RaiA, the target considered here, is an archaeal protein annotated as a ribosome-associated translation inhibitor. The site lies mainly on its β-strands and adjoining loops, where charged side chains are interspersed with hydrophobic ones and some backbone is open to hydrogen bonding. The binder is an antibody Fv. None of the designs has been made or assayed, and all structures and binding effects are computed predictions.

The target sequence is: MEEESRKLGGNIELSGFRDIDSSSMIVLKKIIGNHARRISELAKKMENLHIILKPIHQREKSEKYEVHAKVLDGGKVYASEAVDRNLFVAIDDVLKRVQREME

The starting design is: VH: QITLKESGPTLVKPTQTLTLTCTVSGFSLTSYRVHWIRQPPGKALEWLGVIDYNGRKYYNAAFMSRLTITKDNSKNQVVLTMNNMDPVDTATYYCARLSLGAMALDYWGQGTLVTVSS VL: DIQMTQSPSSLSASVGDRVTITCKASQDIKYLLAWYQQKPGKAPKLLIYDAKYLQTGVPDRFSGSGYGTDFTFTISSLQPEDIATYFCQQSVEIPLTFGQGTKLEIK

The predicted pose of the binder on its target:
């Protein structure tokens, strides 16, 4: 019902980024754009790249980011996940990991 | 409010063509993909096919020769056509929406039972 | 195609019991597995996606776990309204394939 998603243009979607500040989003968009180029080259028939930021666990005081990436390519899904205290590092890592799944 | 509803005939004769219409509300067919799934009485669900938001079609190979899925974005309708029906095709037919974030079918129509008999 | 095998085919349990259903994939599907509840005469309802995450509005007595080929669905304390058939579905590749279902009844 309230799954918030945001399209960055082309076939790229973000979910769970509602509370991320606009200056961080500018940096994230650059990181994602750079990786999307490579993902598009690896894909045969790329339909969607979806990046999902998961809620933080109640028990953790430190802000760890858990991020998933899913690439839908011609009826096949490639998926990865990464965790880091730094959101930019988590995003970069998850996108590198999904690329390795596609190779 | 997100809804999907299947409509069409509930009884067809062997060799006839089945046409079912899925009418959606609360979301756009330009933003979401709709799947067709059927469930023979007492049996597992069988995936039939999908039409994506760009109009691309993917079919289960077991039905590919008899199956066509089309849509009309302005009418909020997705249409399933299945040729050469046989009594083994008796099933409840569903349309359902895929959540790409979940890669799961988050909203389903109520389903319509289609009986194929002489 | 990826085959999904559930066990048991049916089970009977008392209110308050812990119920466990398993699902096995014929090949590695990582975490790309969903669980559905289907009550008689109704459409399936999504409960769990990506093996372990609850869909919005689903009570937390439902849970899932697993990775790769072996997956588990659990109801921690069975309630009367949980009478239904439960089944898994892989989402790695088309055709999407479903387990045959587990019919759950209350004693």
């Amino acid at each position: 019902m309230e799954e918030e998603s945001r399209k960055l243009g082309g076939n790229i979607e973000l979910s769970g980024f509602r509370d991320i500040d606009s200056s961080s989003m500018i940096v994230l968009k650059k990181i994602i754009g750079n990786h999307a180029r490579r993902i598009s080259e690896l894909a045969k028939k790329m339909e969607n790249l979806h990046i999902i930021l998961k809620p933080i666990h109640q028990r953790e005081k430190s802000e760890k980011y858990e991020v998933h990436a899913k690439v839908l390519d011609g009826g096949k899904v490639y998926a990865s996940e990464a965790v880091d205290r730094n959101l930019f590092v988590a995003i970069d890592d998850v996108l590198k990991r999904v690329q390795r799944e596609m190779e | 409010q997100i809804t999907l509803k299947e409509s069409g005939p509930t009884l067809v004769k062997p060799t006839q063509t089945l046409t079912l219409t899925c009418t959606v509300s609360g979301f756009s067919l330009t933003s979401y993909r709709v799947h067709w799934i059927r469930q023979p009485p007492g049996k597992a669900l069988e995936w039939l096919g999908v039409i994506d938001y760009n109009g691309r079609k993917y079919y289960n190979a077991a039905f590919m020769s008899r199956l066509t899925i089309t849509k009309d974005n302005s009418k909020n309708q997705v249409v399933l056509t299945m040729n050469n029906m046989d009594p083994v095709d008796t099933a409840t037919y569903y349309c359902a929406r895929l959540s790409l974030g979940a890669m799961a079918l988050d909203y389903w129509g109520q389903g319509t039972l289609v009986t194929v008999s002489s | 195609d990826i085959q999904m095998t559930q066990s048991p085919s049916s089970l009977s349990a008392s209110v308050g019991d812990r119920v466990t259903i398993t699902c096995k994939a014929s090949q590695d599907i990582k975490y790309l597995l969903a669980w559905y509840q289907q009550k008689p005469g109704k459409a399936p309802k999504l409960l769990i996606y990506d093996a372990k995450y609850l869909q919005t509005g689903v009570p937390d007595r439902f849970s899932g776990s697993g990775y790769g080929t072996d997956f588990t669905f659990t109801i921690s304390s069975l309630q009367p309204e949980d009478i239904a058939t439960y089944f898994c579905q892989q989402s790695v590749e088309i055709p999407l394939t479903f387990g045959q279902g587990t019919k759950l009844e209350i004693k």

Numbering runs sequentially along each chain and follows no antibody scheme. Binder residues are labelled heavy or light, and unlabelled residues belong to the target. Each variant is built from, and compared with, the best design so far, termed the working design.

The first edit, light V92L, enlarges a CDR-L3 residue whose backbone hydrogen-bonds to that of target V77. This variant is predicted to bind much as the working design does, and the edit is not kept. The backbone bond persists, and neighbouring light E93 comes to rest against K76. A contact made through the main chain is probably indifferent to so modest a change of side chain.

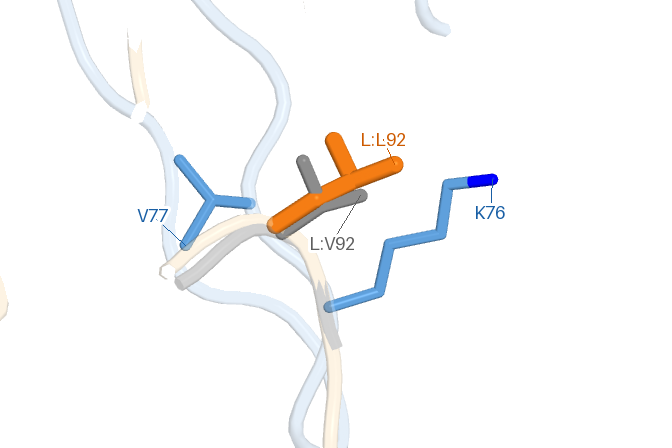
Light V92L is shown with target K76 and V77, the old side chain in gray, the new in orange and the target residues in blue. Each close-up shows one of several predicted models, with close polar atoms joined by dashes; the text counts only contacts that most of the models share.

Heavy G101P replaces a CDR-H3 glycine that hydrogen-bonds to target K70 through its backbone. Predicted binding improves, and the edit enters the working design. Proline retains the bond and lays its ring against H50, while heavy R56 gains contact with E47 and heavy L100 loses contact with N48. The benefit could come from the added packing, from a stiffer loop, or from both.

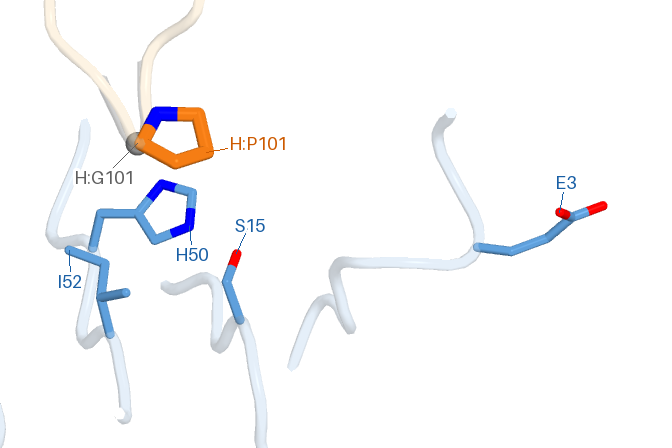
Heavy G101P is shown with target E3, S15, H50 and I52.

Heavy P101L exchanges that proline, with its contacts to H50 and K70, for a larger and more flexible residue. Computed binding is on par with that of the working design, so proline stays. Leucine preserves both contacts and also reaches target I52. Since it matches proline without restraining the backbone, nonpolar packing near H50 is the likelier shared advantage over glycine.

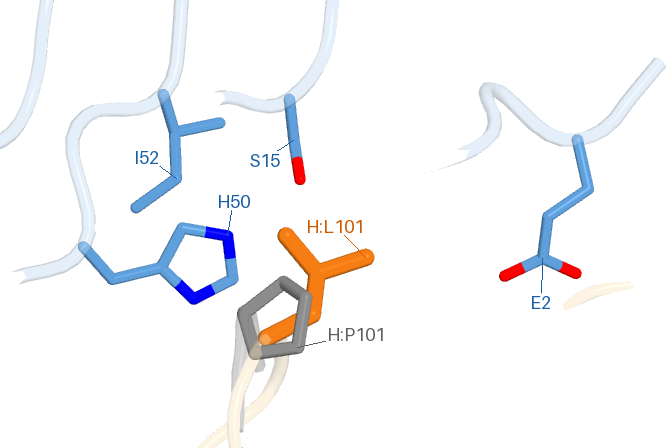
Heavy P101L is shown with target E2, S15, H50 and I52.

In CDR-H2, heavy D52Y removes an aspartate that lies close to the like charge of target E47. Put simply, the edit is expected to make the binder hold the target far less tightly, and it is discarded. The variant cannot be placed reliably on the target, so its contacts are unknown. The aromatic ring may be too bulky for the space, outweighing any relief from repulsion.

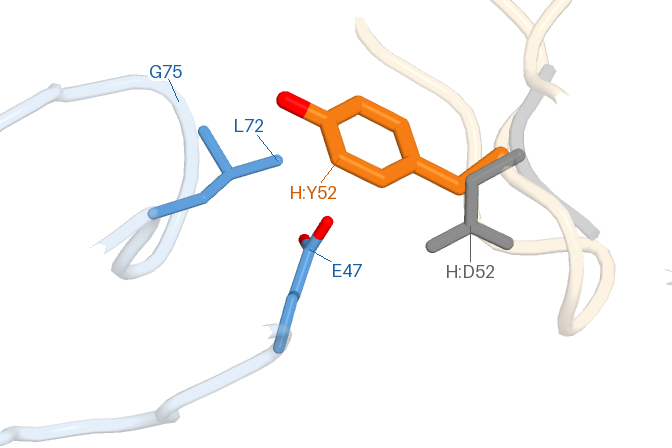
Heavy D52Y, laid onto the earlier design's pose, is shown with target E47, L72 and G75.

Light Y31D alters a CDR-L1 tyrosine that lies across target H68, K70, A79, S80 and E81 and hydrogen-bonds to the S80 backbone. Under this edit, modelled binding is much worse, and tyrosine is retained. Aspartate gives up those interactions and sets a negative charge beside E81, so lost packing and repulsion probably act together.

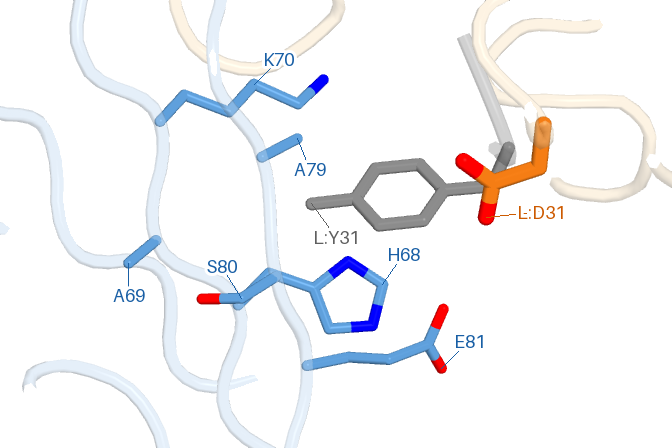
Light Y31D is shown with target H68, K70, A79, S80 and E81.

The next variant combines heavy R33F with light I94V. The CDR-H1 arginine forms a salt bridge with target E47 and rests on L72, while the CDR-L3 isoleucine packs against G75 and pairs with its backbone. The variant is predicted to be a stronger binder than the working design, and both edits are carried forward. Phenylalanine keeps the L72 contact without the salt bridge, and valine preserves the interactions with G75. Elsewhere, new hydrogen bonds join heavy Y53 to N48 and light Y49 to Q58, although light D50 loses a salt bridge to K54. A nonpolar ring plausibly suits L72, but the effects of the paired edits cannot be separated.

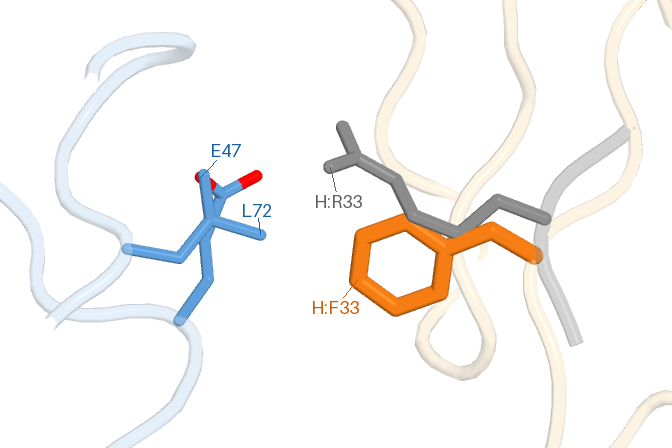
Heavy R33F is shown with target E47 and L72.

Light Y49R changes the framework tyrosine that now hydrogen-bonds to target Q58. Predicted binding deteriorates, and the edit is dropped. Arginine only grazes M1, E2 and E3, and the bond to Q58 disappears, as do those from heavy Y53 to N48 and light Y31 to S80. Bringing a positive charge near the acidic N-terminal segment apparently does not make up for these losses.

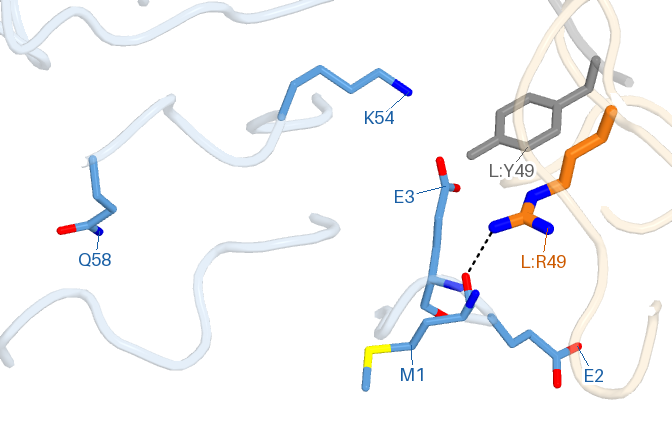
Light Y49R is shown with target M1, E2, E3, K54 and Q58.

Light T56N concerns a CDR-L2 threonine that hydrogen-bonds to the backbone of target M1. The computed binding of this variant matches that of the working design, which is left as it is. Asparagine leans on M1 and bonds to E2 instead, seemingly trading one peripheral polar contact for another of similar worth.

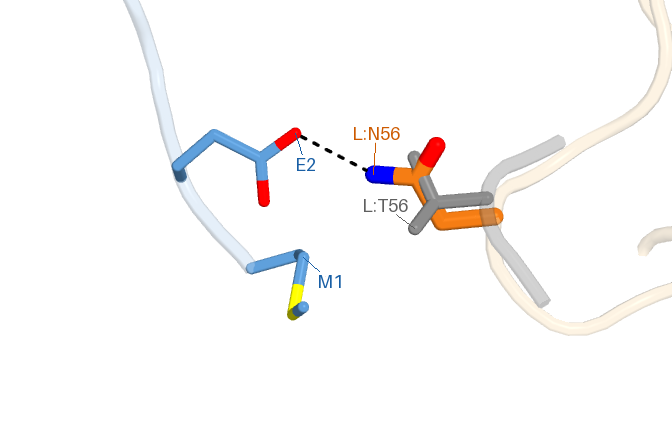
Light T56N is shown with target M1 and E2.

Heavy Y58H and heavy S99I are introduced together. The CDR-H2 tyrosine hydrogen-bonds to target E47 and covers E47, G74 and G75, whereas the CDR-H3 serine merely brushes M1. The pair is predicted to loosen the binder's hold, and neither edit is kept. Histidine touches only G74, and isoleucine finds no lasting partner on the target. The shorter reach of histidine is a plausible cause, though the isoleucine may contribute, and light-chain hydrogen bonds to S80 and Q58 are also lost.

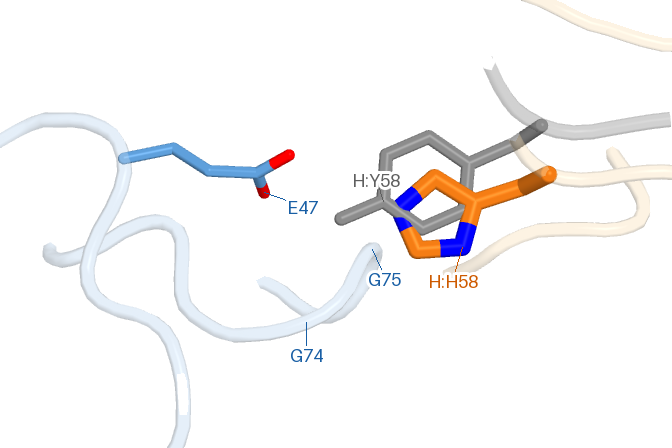
Heavy Y58H is shown with target E47, G74 and G75.

Light L32F puts an aromatic ring in place of the CDR-L1 leucine seated on target V77 and A79. With this edit, predicted binding is far worse, so leucine remains. No dependable bound arrangement emerges. Both residues are hydrophobic, which suggests a problem of shape: the larger, rigid ring may not fit where leucine does.

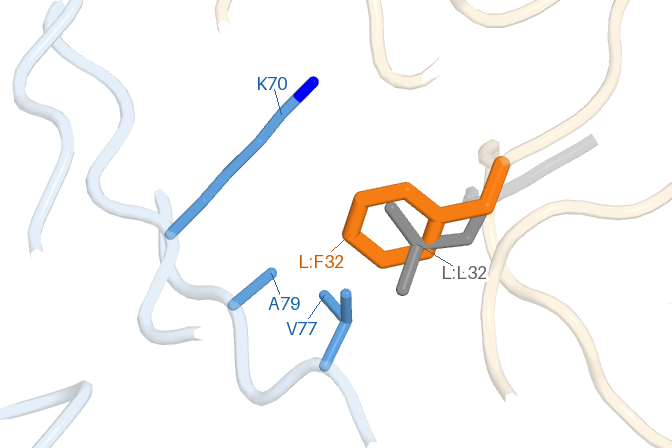
Light L32F is shown with target K70, V77 and A79.

Light V94A trims the valine that packs against target G75 and shares a backbone hydrogen bond with it. The variant is essentially no different from the working design in modelled binding, and valine is retained. Alanine loses the packing but keeps the bond, implying that the main chain does most of the work here, as at light position 92.

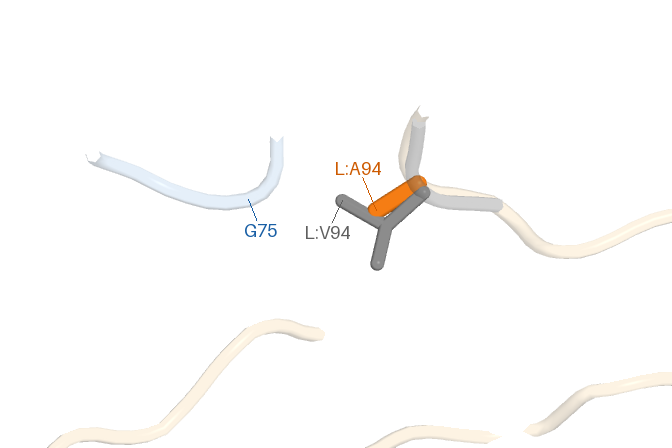
Light V94A is shown with target G75.

Light K30F replaces a CDR-L1 lysine that lies against E101, on a target helix, and forms a salt bridge with it. Computed binding falls sharply, and the edit is rejected. Phenylalanine scarcely reaches E101, and light Y49 and light Y53 lose touch with Q58. The charge pair appears important, and a nonpolar ring offers the carboxylate no equivalent.

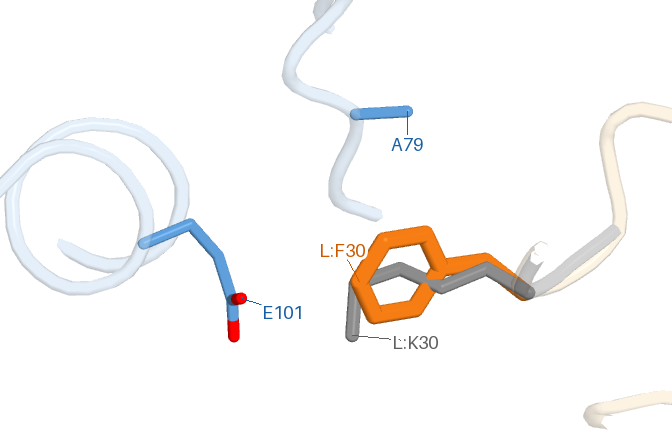
Light K30F is shown with target A79 and E101.

Another variant joins heavy Y53F to light L32F. The CDR-H2 tyrosine hydrogen-bonds to target N48 and the E47 backbone, and the leucine sits on V77 and A79. Predicted binding is far weaker than that of the working design, and both edits are set aside. The complex cannot be modelled with confidence. Because light L32F alone has a similar effect, this result says little about the value of the tyrosine hydroxyl.

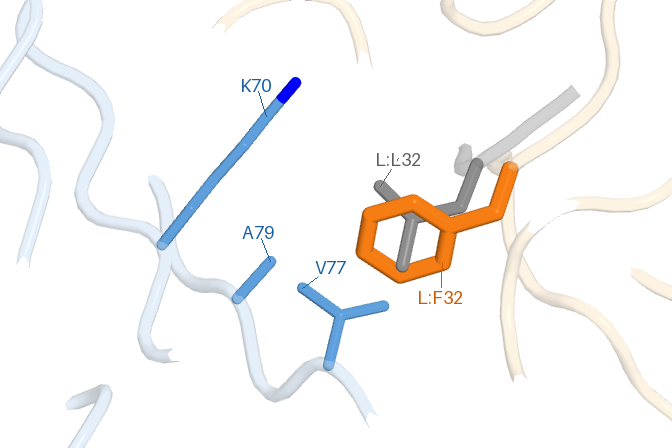
Light L32F, from the paired variant, is shown with target K70, V77 and A79.

Light T56M substitutes a long nonpolar side chain for the threonine bonded to the backbone of target M1. The binder is expected to hold the target about as tightly as before, and threonine stays. Methionine forgoes the hydrogen bond and rests on E2. Together with the asparagine variant, this points to a tolerant position.

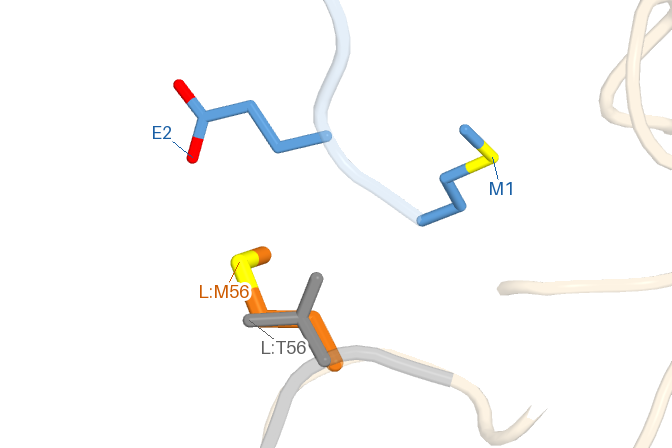
Light T56M is shown with target M1 and E2.

Light Y31V shortens the tyrosine that, in the present working design, covers target A79 and E81 and bonds to the S80 backbone. Under this edit, computed binding is worse, and the working design is unchanged. Valine makes only glancing contact with E81. As it brings no charge, the loss suggests that the reach of tyrosine matters in itself, with repulsion perhaps explaining the larger penalty for aspartate.

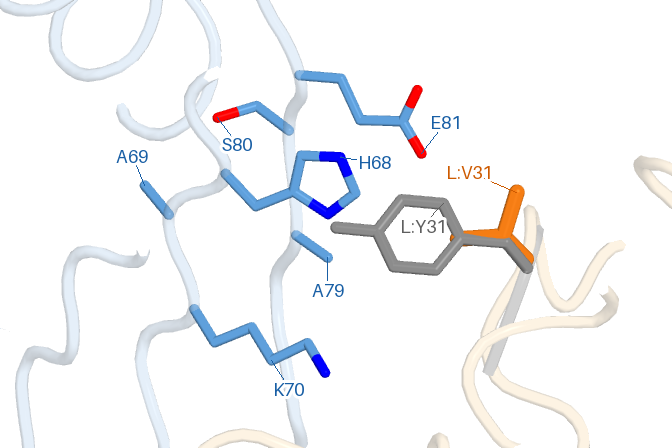
Light Y31V is shown with target H68, K70, A79, S80 and E81.

Heavy D52T places threonine where aspartate sits near the carboxylate of target E47. This variant is a stronger predicted binder and becomes the working design. Threonine packs against E47, and nearby heavy Y53 and heavy N54 gain hydrogen bonds to N11, although light-chain contacts with S80 and Q58 are lost. Given the result with tyrosine, the likely requirement is to remove the negative charge while keeping the side chain small.

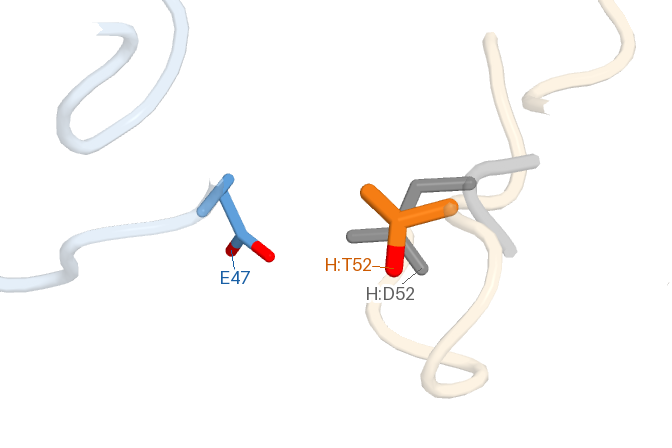
Heavy D52T is shown with target E47.

Heavy L100I moves the branch point of a CDR-H3 side chain that rests on target N48. Modelled binding declines, and leucine is kept. Isoleucine touches L72 as well as N48, but the hydrogen bonds from heavy Y53 to N11 and from light K30 to the A79 backbone are lost. Branching nearer the main chain may shift how the binder sits, at a cost greater than the local gain.

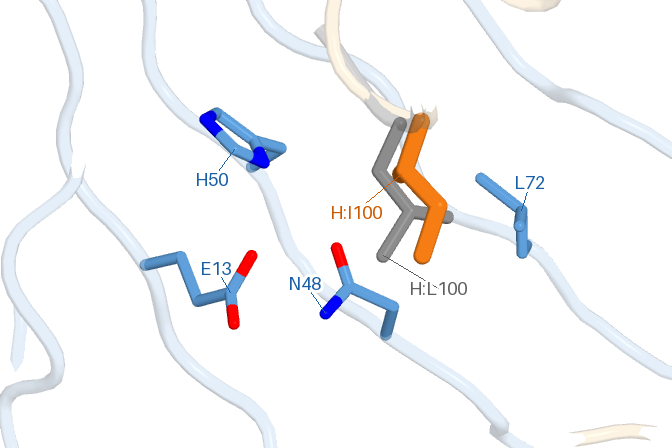
Heavy L100I is shown with target E13, N48, H50 and L72.

The best design of the series therefore carries heavy R33F, heavy D52T, heavy G101P and light I94V. It is predicted to bind far better than the starting design, and its interface is modelled with confidence.

Its sequence is: VH: QITLKESGPTLVKPTQTLTLTCTVSGFSLTSYFVHWIRQPPGKALEWLGVITYNGRKYYNAAFMSRLTITKDNSKNQVVLTMNNMDPVDTATYYCARLSLPAMALDYWGQGTLVTVSS VL: DIQMTQSPSSLSASVGDRVTITCKASQDIKYLLAWYQQKPGKAPKLLIYDAKYLQTGVPDRFSGSGYGTDFTFTISSLQPEDIATYFCQQSVEVPLTFGQGTKLEIK

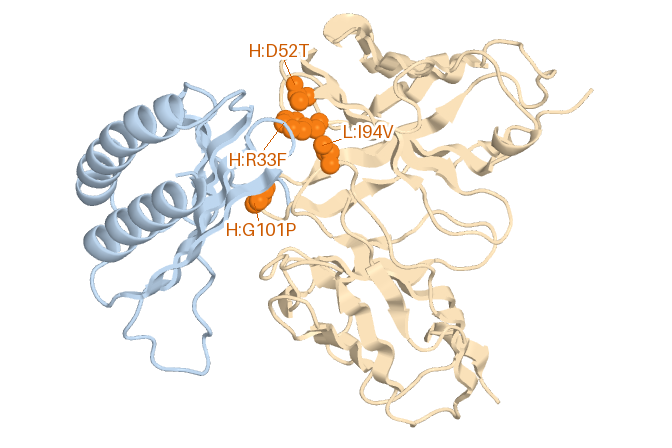
The whole final complex is shown with the target in pale blue, the binder in pale orange and the side chains that differ from the start as orange spheres.

On the light chain, the predictions favor a closely specified CDR-L1: lysine at light 30 to pair with target E101, tyrosine at light 31 to span A79 and E81, and leucine at light 32 to fit V77 and A79. Light 92 and light 94 engage the target mainly through backbone and accept the aliphatic exchanges tried, while light 56 takes polar and nonpolar residues alike. Light D50 and light Y53 also contact the site, at K70 and E66 respectively, but no variant probes them.

On the heavy chain, the predictions favor a small uncharged residue at heavy 52 beside target E47, proline or leucine at heavy 101 against H50, and leucine over isoleucine at heavy 100. Phenylalanine at heavy 33 on L72 and tyrosine at heavy 58 across E47, G74 and G75 are supported only by paired edits. The changes to avoid are acidic side chains facing E47 or E81, aromatic bulk at heavy 52 or light 32, a short side chain at light 31, arginine at light 49, and loss of the positive charge that meets E101.